# Nanobody substitutions against type-4 uracil-DNA glycosylase

A loop tyrosine, lying beside a largely hydrophobic helix face, was the most distinctive residue of this site on bacterial type-4 uracil-DNA glycosylase. All structures and binding effects below were computed and would need confirming by experiment.

Target: MKACQLCPLGKTRKNLVFGEGNPYAQIVFVGEAPGADEDEQGQPFVGRAGQLLTKIIEAMGLMRKDVYICNILKCRPPGNRNPLPNEIELCEPFLKNQLQIISPRVICTLGKFAAQTLLKTETPITALRGRFQSYEGIKLMPTYHPAYLLRNPSAKKFVWEDVKMIMKEVKA

Starting nanobody: QLQLVESGGGLVQAGGSMRLSCAASGTLDIYLMGWHRQAPGKQRELVAKIIDGRTKYDDSVKGRFTISRDNTKNTVYLQMNSLKVEDTAVYYCAAYPIPGLAIAYWGQGTQVTVSS

Modelled complex:
Amino acid sequence: MKACQLCPLGKTRKNLVFGEGNPYAQIVFVGEAPGADEDEQGQPFVGRAGQLLTKIIEAMGLMRKDVYICNILKCRPPGNRNPLPNEIELCEPFLKNQLQIISPRVICTLGKFAAQTLLKTETPITALRGRFQSYEGIKLMPTYHPAYLLRNPSAKKFVWEDVKMIMKEVKA
Amino acid sequence: QLQLVESGGGLVQAGGSMRLSCAASGTLDIYLMGWHRQAPGKQRELVAKIIDGRTKYDDSVKGRFTISRDNTKNTVYLQMNSLKVEDTAVYYCAAYPIPGLAIAYWGQGTQVTVSS
């Protein structure tokens, strides 16, 4: 697979992190960008927050191999800074390609940045989560990022509410 | 750089059949292959996909369309039976490298017109 060099992040990343999982998945999880562990391993959500995401998927009655996991950006921003608008513009088409061929029933965005970016809104995550939205003709459920849950364990109940709605939608 | 060329489109009466072909310039064994279509005024949508003989179809075409692959000819087919006017669209073949599925190679498209 050819390395992407569309934006400056291609010069600073260690590995491209396109995504991982089932090409027939009913659920695609979409985060913001790879972190340090993901950049090192070339796999999405493998650090501490990623391990919590795995446990959330298991609580849903699924394994990582049953879903698809990816980010808006495929390259790590230096120092884990927030993605820049031009980085998103250049990289989001890869996500659109993935969603077109996977054709899931539901997208689950992880954290306010992913949700606000895909929905093109500044609405806070607390107001966005828990309701189905739409992205590229696909139902989208915004929820809290697993990294936020590491710092704020009481918010796990809200993520659980959100993923129960996802499971009801994909089982219907 | 993989190149894809669709053929087999045209005009057909409702209830009829048509087979589309997608010839690739190289081996298809590292790609998930898909047929998409774009009706006038609508977004392009996935119709069928195939990887290692495993297939999946959009609900609107289930039981009527069949995707298949011939690796010796580097060709993917879409057999379309019991065609309906709403199947009228430009049909595109696409190849998505495994793993990642983030890059898509597209053919030029072939027009399918179903008349009543």
């Amino acid at each position: 697979m050819k390395a992407c060099q569309l934006c400056p992040l291609g010069k600073t990343r260690k590995n491209l992190v396109f995504g991982e999982g089932n090409p027939y998945a009913q659920i695609v999880f979409v985060g913001e960008a790879p972190g340090a562990d993901e950049d090192e391993q070339g796999q999405p959500f493998v650090g501490r927050a990623g391990q919590l995401l795995t446990k959330i998927i298991e609580a849903m009655g699924l394994m990582r191999k049953d879903v698809y996991i990816c980010n808006i950006l495929k390259c790590r921003p230096p120092g884990n800074r927030n993605p820049l608008p031009n980085e998103i513009e250049l990289c989001e088409p890869f996500l659109k390609n993935q969603l077109q061929i996977i054709s899931p029933r539901v997208i689950c965005t992880l954290g306010k940045f992913a949700a606000q970016t895909l929905l093109k809104t500044e609405t806070p995550i607390t107001a966005l989560r828990g309701r189905f939205q739409s992205y590229e003709g696909i139902k989208l459920m915004p929820t809290y990022h697993p990294a936020y849950l590491l710092r704020n364990p009481s918010a796990k109940k809200f993520v659980w509410e959100d993923v129960k709605m996802i499971m009801k939608e994909v089982k219907a | 750089q993989l190149q894809l060329v669709e053929s087999g489109g045209g005009l057909v009466q409702a209830g009829g059949s048509m087979r589309l072909s997608c010839a690739a310039s190289g081996t298809l064994d590292i790609y998930l292959m898909g047929w998409h279509r774009q009706a006038p005024g609508k977004q392009r949508e996935l119709v069928a996909k195939i990887i290692d003989g495993r297939t999946k179809y959009d609900d609107s075409v289930k039981g009527r369309f069949t995707i298949s692959r011939d690796n010796t000819k580097n060709t993917v087919y879409l057999q379309m039976n019991s065609l309906k006017v709403e199947d009228t669209a430009v049909y595109y073949c696409a190849a998505y490298p495994i793993p990642g599925l983030a890059i898509a190679y597209w053919g030029q498209g072939t027009q399918v017109t179903v008349s009543s």

In the starting model, the binder's CDR2 surrounded that tyrosine, target Tyr24, while CDR3 covered target Phe18 and the helix from Phe94 to Ile102. Each mutant carried two binder substitutions and was compared with the incumbent, the best design up to that point.

## Ile98 to Thr, Leu101 to His

Here Ile98 to Thr with Leu101 to His sharply lowered predicted binding, and no reliable pose emerged. Binder Leu101 had packed against target Pro23, Ile101 and Ile102, whereas its CDR3 neighbour Ile98 had no steady contact. A polar ring in that greasy patch was the likelier problem.

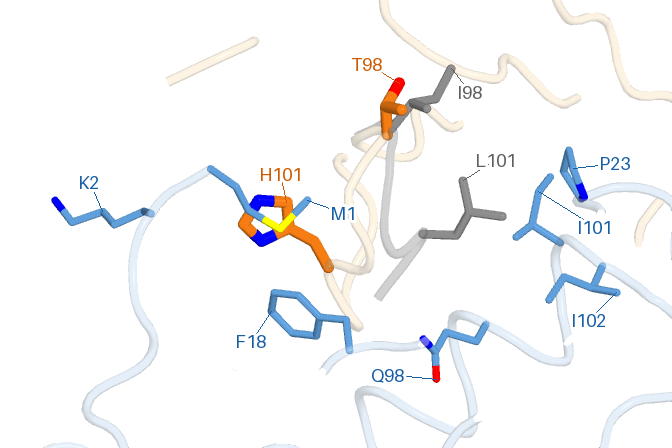
Leu101 to His and Ile98 to Thr on the incumbent's pose, with old side chains gray, new ones orange and target residues, including Pro23, Ile101 and Ile102, blue. These views use one predicted model apiece and draw its polar contacts as dashes; the text goes by what most predictions agree on, which may be fewer bonds.

## Leu101 to Gln, Ala102 to Thr

This mutant carried Leu101 to Gln and Ala102 to Thr; predicted binding was greatly diminished. Binder Ala102 had sat against target Phe18, Phe94 and Gln98, its backbone hydrogen-bonded to Asn97. The pose was uncertain, but branched threonine may have crowded that spot while glutamine made position 101 polar again.

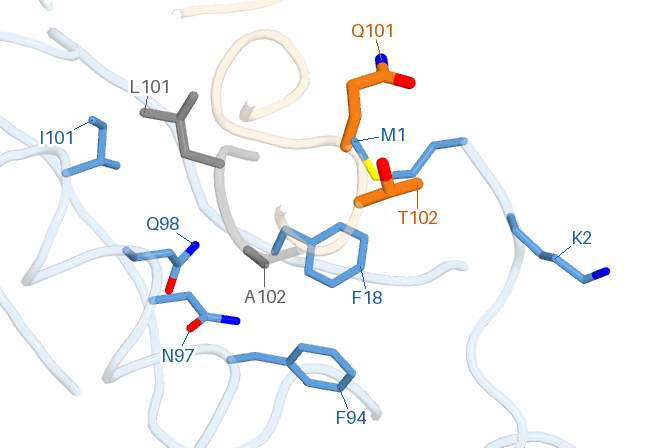
Ala102 to Thr and Leu101 to Gln on the incumbent's pose, with target Phe18, Phe94 and Ile101.

## Leu32 to Lys, Lys49 to Met

Computed affinity following Leu32 to Lys and Lys49 to Met fell far below the incumbent's, with no dependable pose. In CDR2, Lys49 had hydrogen-bonded to the backbone of target Pro23, Ile101 and Ile102, which methionine's side chain cannot do. In CDR1, a charge replaced a leucine that had touched target Pro23 and Ile101.

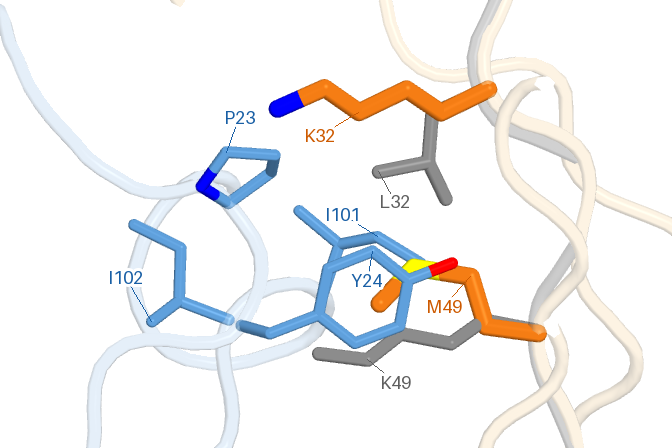
Lys49 to Met and Leu32 to Lys on the incumbent's pose, with target Pro23, Ile101 and Ile102.

## Arg54 to Leu, Ala104 to Ile

Here Arg54 to Leu with Ala104 to Ile lowered modelled binding and left the pose unresolved. CDR2's Arg54 had packed against target Tyr24 and made a backbone hydrogen bond to it, while CDR3's Ala104 had only grazed target Asn97. Leucine may have matched the ring less well than arginine.

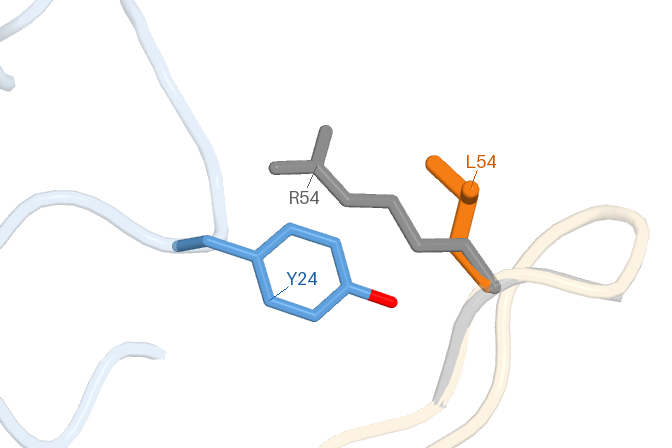
Arg54 to Leu on the incumbent's pose, with target Tyr24.

## Lys56 to Tyr, Gly100 to Ser

This mutant carried Lys56 to Tyr and Gly100 to Ser; predicted binding was enhanced, making it the incumbent. In CDR2, Tyr56 met target Tyr24 with a ring instead of a flexible chain. In CDR3, Ser100 kept the backbone bonds to target Tyr68 and Gln98 and added packing against Phe18. Either could have helped, although binder Leu32 lost contact with target Pro23.

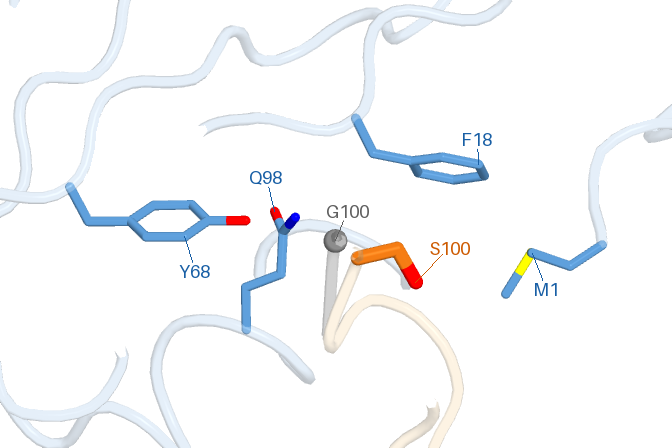
Gly100 to Ser, with target Phe18, Tyr68 and Gln98.

## Gly34 to Met, Ile103 to Tyr

Expected affinity following Gly34 to Met and Ile103 to Tyr decreased steeply, without a trustworthy pose. CDR1's Gly34 had just brushed target Ile101, and CDR3's Ile103 had rested on target Met1 and Phe94. Both replacements added bulk, perhaps more than would fit.

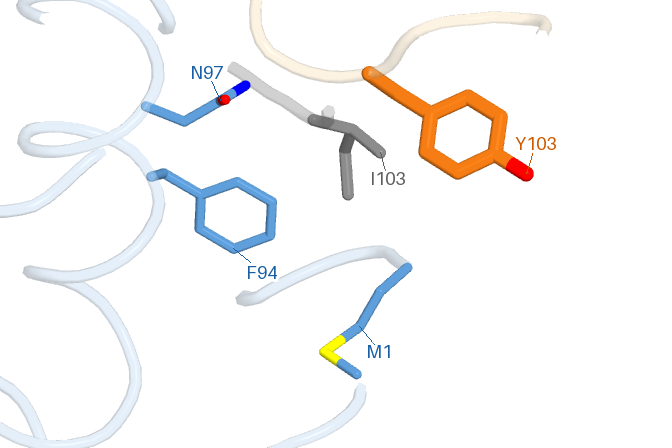
Ile103 to Tyr, with target Met1, Phe94 and Asn97.

## Gly34 to Tyr, Tyr96 to Phe

Here Gly34 to Tyr with Tyr96 to Phe greatly lowered predicted binding, and placement was uncertain. CDR3's Tyr96, which had lain against target Asn97 and Ile101, lost only a hydroxyl. Replacing glycine with a large ring therefore seemed the stronger suspect.

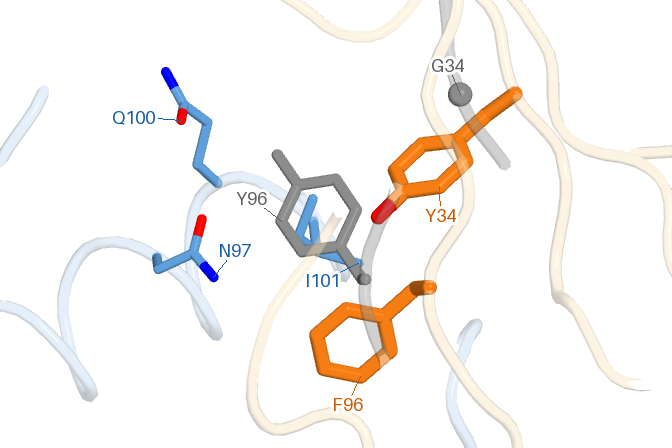
Tyr96 to Phe and Gly34 to Tyr, with target Asn97, Gln100 and Ile101.

## Ala102 to Phe, Ala104 to Thr

This mutant combined Ala102 to Phe and Ala104 to Thr; modelled binding was diminished. Binder Phe102 touched target Phe18, Phe94 and now Lys74, but gave up the Gln98 contact and the backbone bond to Asn97. Binder Tyr96 also left target Asn97, which Thr104 merely skimmed. The ring probably pushed CDR3 away from the helix.

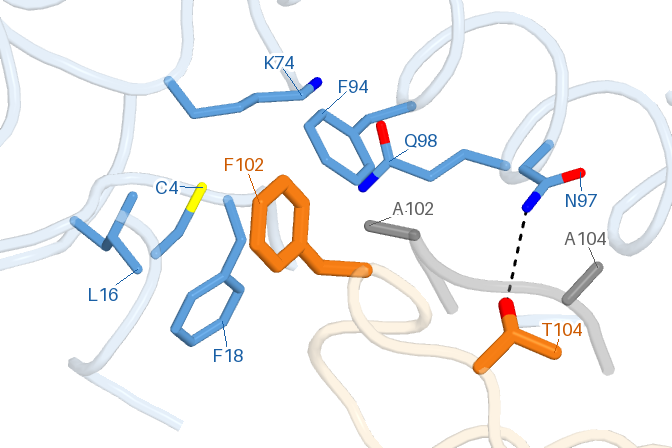
Ala102 to Phe and Ala104 to Thr, with target Phe18, Lys74, Phe94 and Asn97.

## Lys49 to Tyr, Ile103 to His

Computed affinity following Lys49 to Tyr and Ile103 to His dropped far below the incumbent's. No convincing pose remained, but plausible costs were losing lysine's bonds to the target backbone and putting a polar residue against target Phe94.

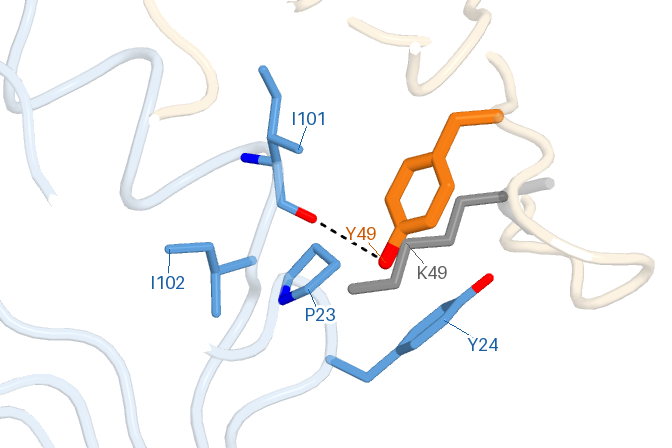
Lys49 to Tyr, with target Pro23, Tyr24, Ile101 and Ile102.

## Arg54 to Trp, Ile103 to Leu

Here Arg54 to Trp with Ile103 to Leu sharply lowered expected binding and gave no reliable pose. The old residues had contacted target Tyr24 and target Met1 and Phe94, respectively. Both replacements could in principle pack there, so the contacts did not explain so large a loss.

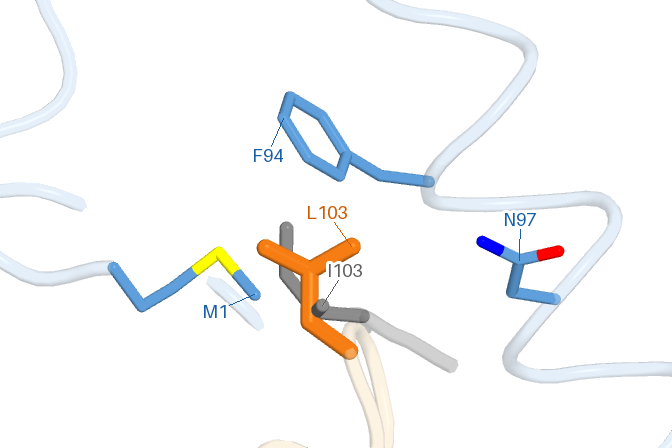
Ile103 to Leu, with target Met1, Phe94 and Asn97.

## Tyr56 to Trp, Ser100 to Phe

This mutant carried Tyr56 to Trp and Ser100 to Phe; predicted binding was enhanced, and it became the incumbent. Binder Trp56 stayed on target Tyr24 and also reached Ser103, while binder Phe100 kept serine's contacts. The broader indole was a plausible, unproven source of the gain.

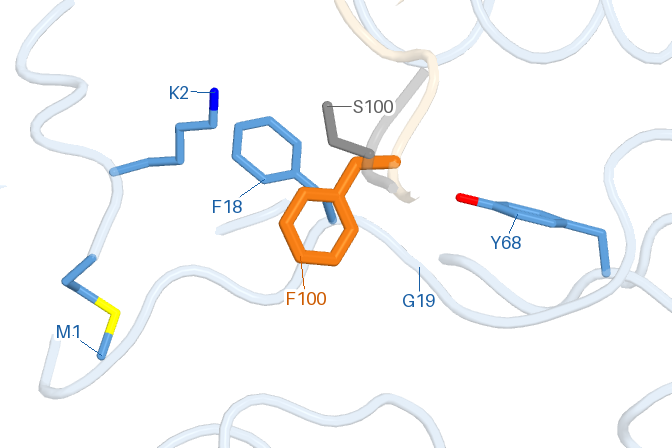
Ser100 to Phe, with target Phe18 and Tyr68.

## Gly34 to Leu, Ile51 to Val

Modelled affinity following Gly34 to Leu and Ile51 to Val decreased greatly, leaving the pose in doubt. CDR2's Ile51 had held target Tyr24 through packing and a backbone bond. Valine may have loosened that packing, but enlarging binder Gly34 had now accompanied a large loss three times.

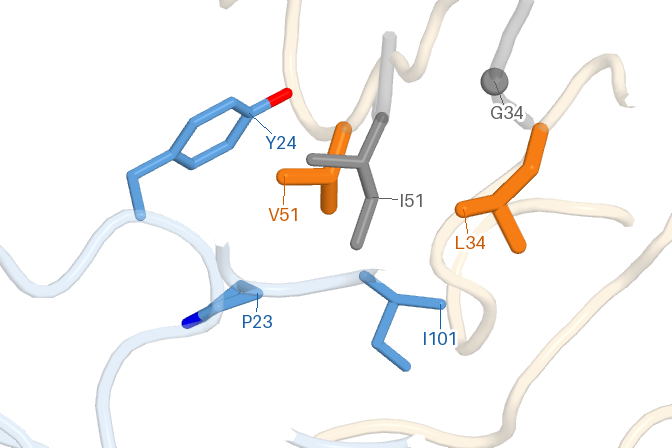
Ile51 to Val and Gly34 to Leu, with target Pro23, Tyr24 and Ile101.

## Arg54 to Gly, Tyr96 to Arg

Here Arg54 to Gly with Tyr96 to Arg severely lowered predicted binding, with no settled pose. Glycine removed a side chain from target Tyr24. Arginine replaced a tyrosine that had covered target Asn97 and Ile101 and, in this incumbent, hydrogen-bonded to Gln100. Either might have hurt.

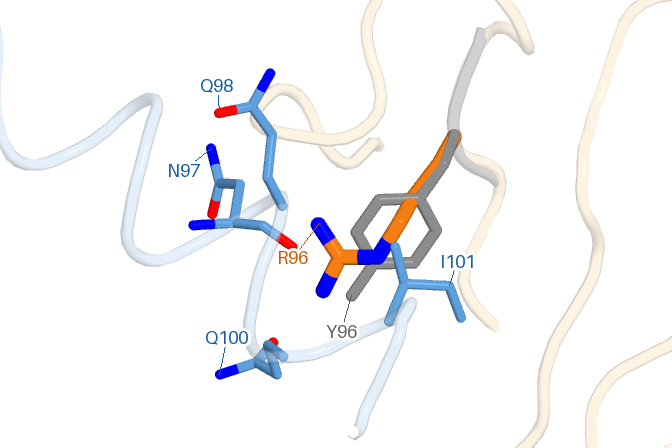
Tyr96 to Arg on the incumbent's pose, with target Asn97, Gln100 and Ile101.

## Pro99 to Ser, Ala104 to Ile

This mutant paired Pro99 to Ser with Ala104 to Ile; computed binding was greatly diminished. Binder Ile104 packed against target Asn97, but binder Tyr96 lost that residue and its bond to target Gln100. Binder Pro99's light touch on target Tyr68 vanished, as did binder Phe100's backbone bond there. Isoleucine may have displaced its neighbours, or serine loosened CDR3.

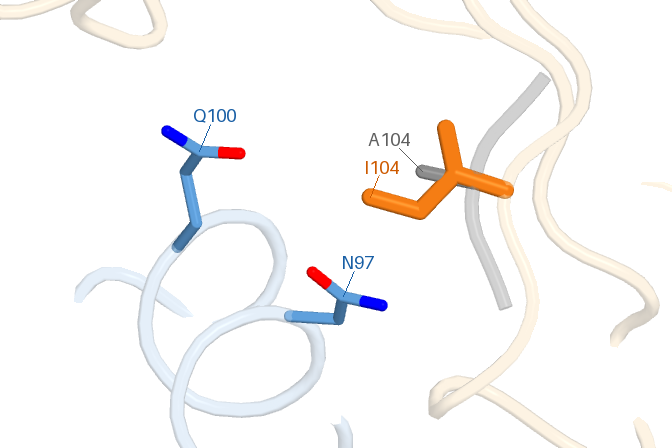
Ala104 to Ile, with target Asn97 and Gln100.

## Thr55 to Asn, Ala102 to Gly

Expected affinity following Thr55 to Asn and Ala102 to Gly fell steeply, and no clear pose emerged. CDR2's Thr55 had scarcely reached target Tyr24, so the likelier cost was removing alanine's methyl from target Phe18 and Phe94.

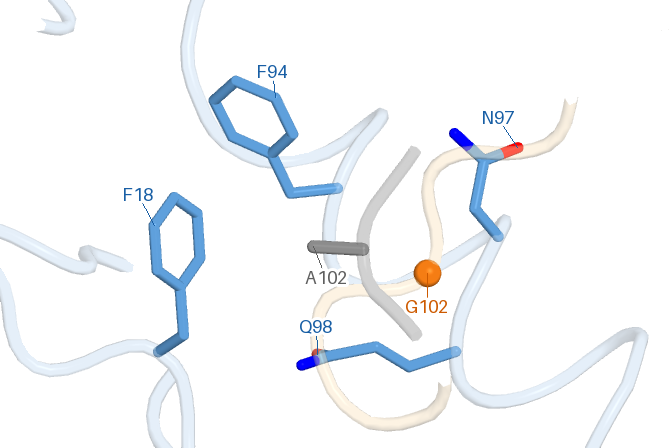
Ala102 to Gly on the incumbent's pose, with target Phe18, Phe94, Asn97 and Gln98.

## Pro99 to Arg, Phe100 to Ser

Here Pro99 to Arg with Phe100 to Ser raised predicted binding, giving a new incumbent. Binder Arg99 had no stable target contact, and Ser100 kept phenylalanine's contacts. Binder Leu101 gained packing against target Tyr68, while binder Tyr96 lost its bond to target Gln100. The loop may have settled differently without proline, but the contacts offered no clear explanation.

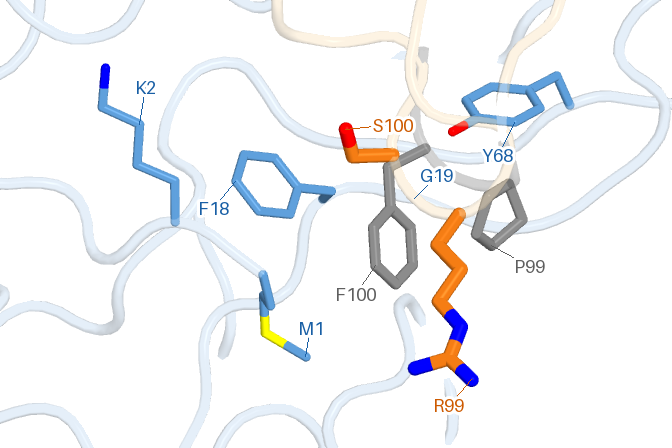
Phe100 to Ser and Pro99 to Arg, with target Phe18 and Tyr68.

## Trp56 to Tyr, Pro97 to Asp

This mutant carried Trp56 to Tyr and Pro97 to Asp; modelled binding was diminished, so the incumbent stayed. Binder Tyr56 kept target Tyr24 but lost Ser103, and CDR3's Asp97 picked up target Met1. That fitted a preference for tryptophan, though losing the proline could also have mattered.

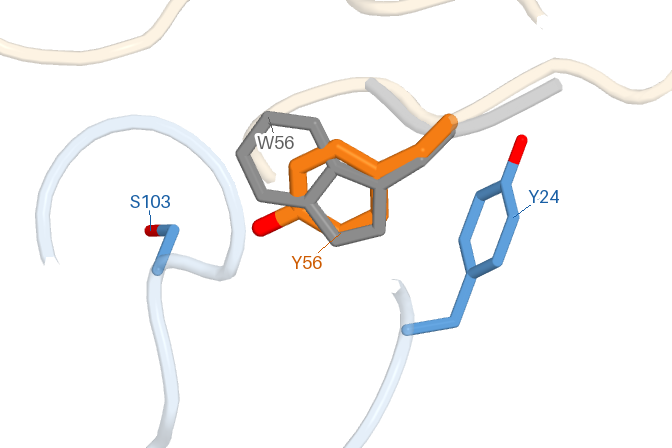
Trp56 to Tyr, with target Tyr24 and Ser103.

## Lys56 to Trp, Pro99 to Arg and Gly100 to Ser together

The best design carried these three net substitutions. It was predicted to bind far better than the start, with a confidently modelled interface.

Final nanobody: QLQLVESGGGLVQAGGSMRLSCAASGTLDIYLMGWHRQAPGKQRELVAKIIDGRTWYDDSVKGRFTISRDNTKNTVYLQMNSLKVEDTAVYYCAAYPIRSLAIAYWGQGTQVTVSS

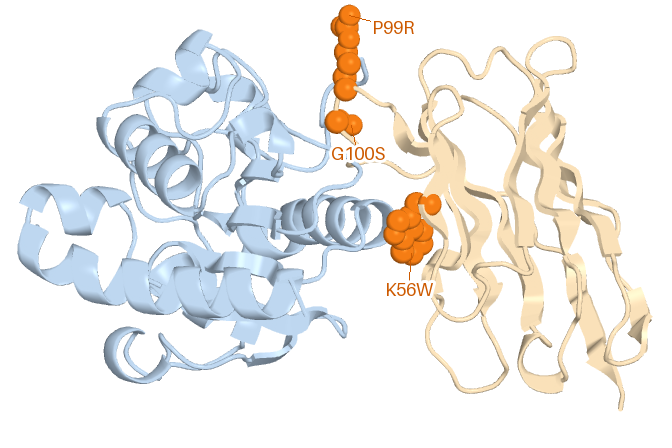
The whole complex, with the target pale blue, the binder pale orange and side chains differing from the start as orange spheres.

## What this target wants from a binder

Because substitutions came in pairs, preferences at single positions remained inferences. Around target Tyr24, the predictions favored binder Ile51, Arg54 and a broad aromatic at 56, with Lys49 bonding to the target backbone. Along the helix, they favored binder Tyr96, aliphatic Leu101 and Ile103, and an alanine-sized residue at 102. Binder position 100 kept its backbone bonds as glycine, serine or phenylalanine, and position 99 accepted arginine.

The predictions disfavored mutants that enlarged binder Gly34 or Ala104, resized Ala102, made Leu101 polar or replaced Lys49. They also disfavored added CDR3 bulk when it came with the loss of the loop's backbone hydrogen bonds to the target.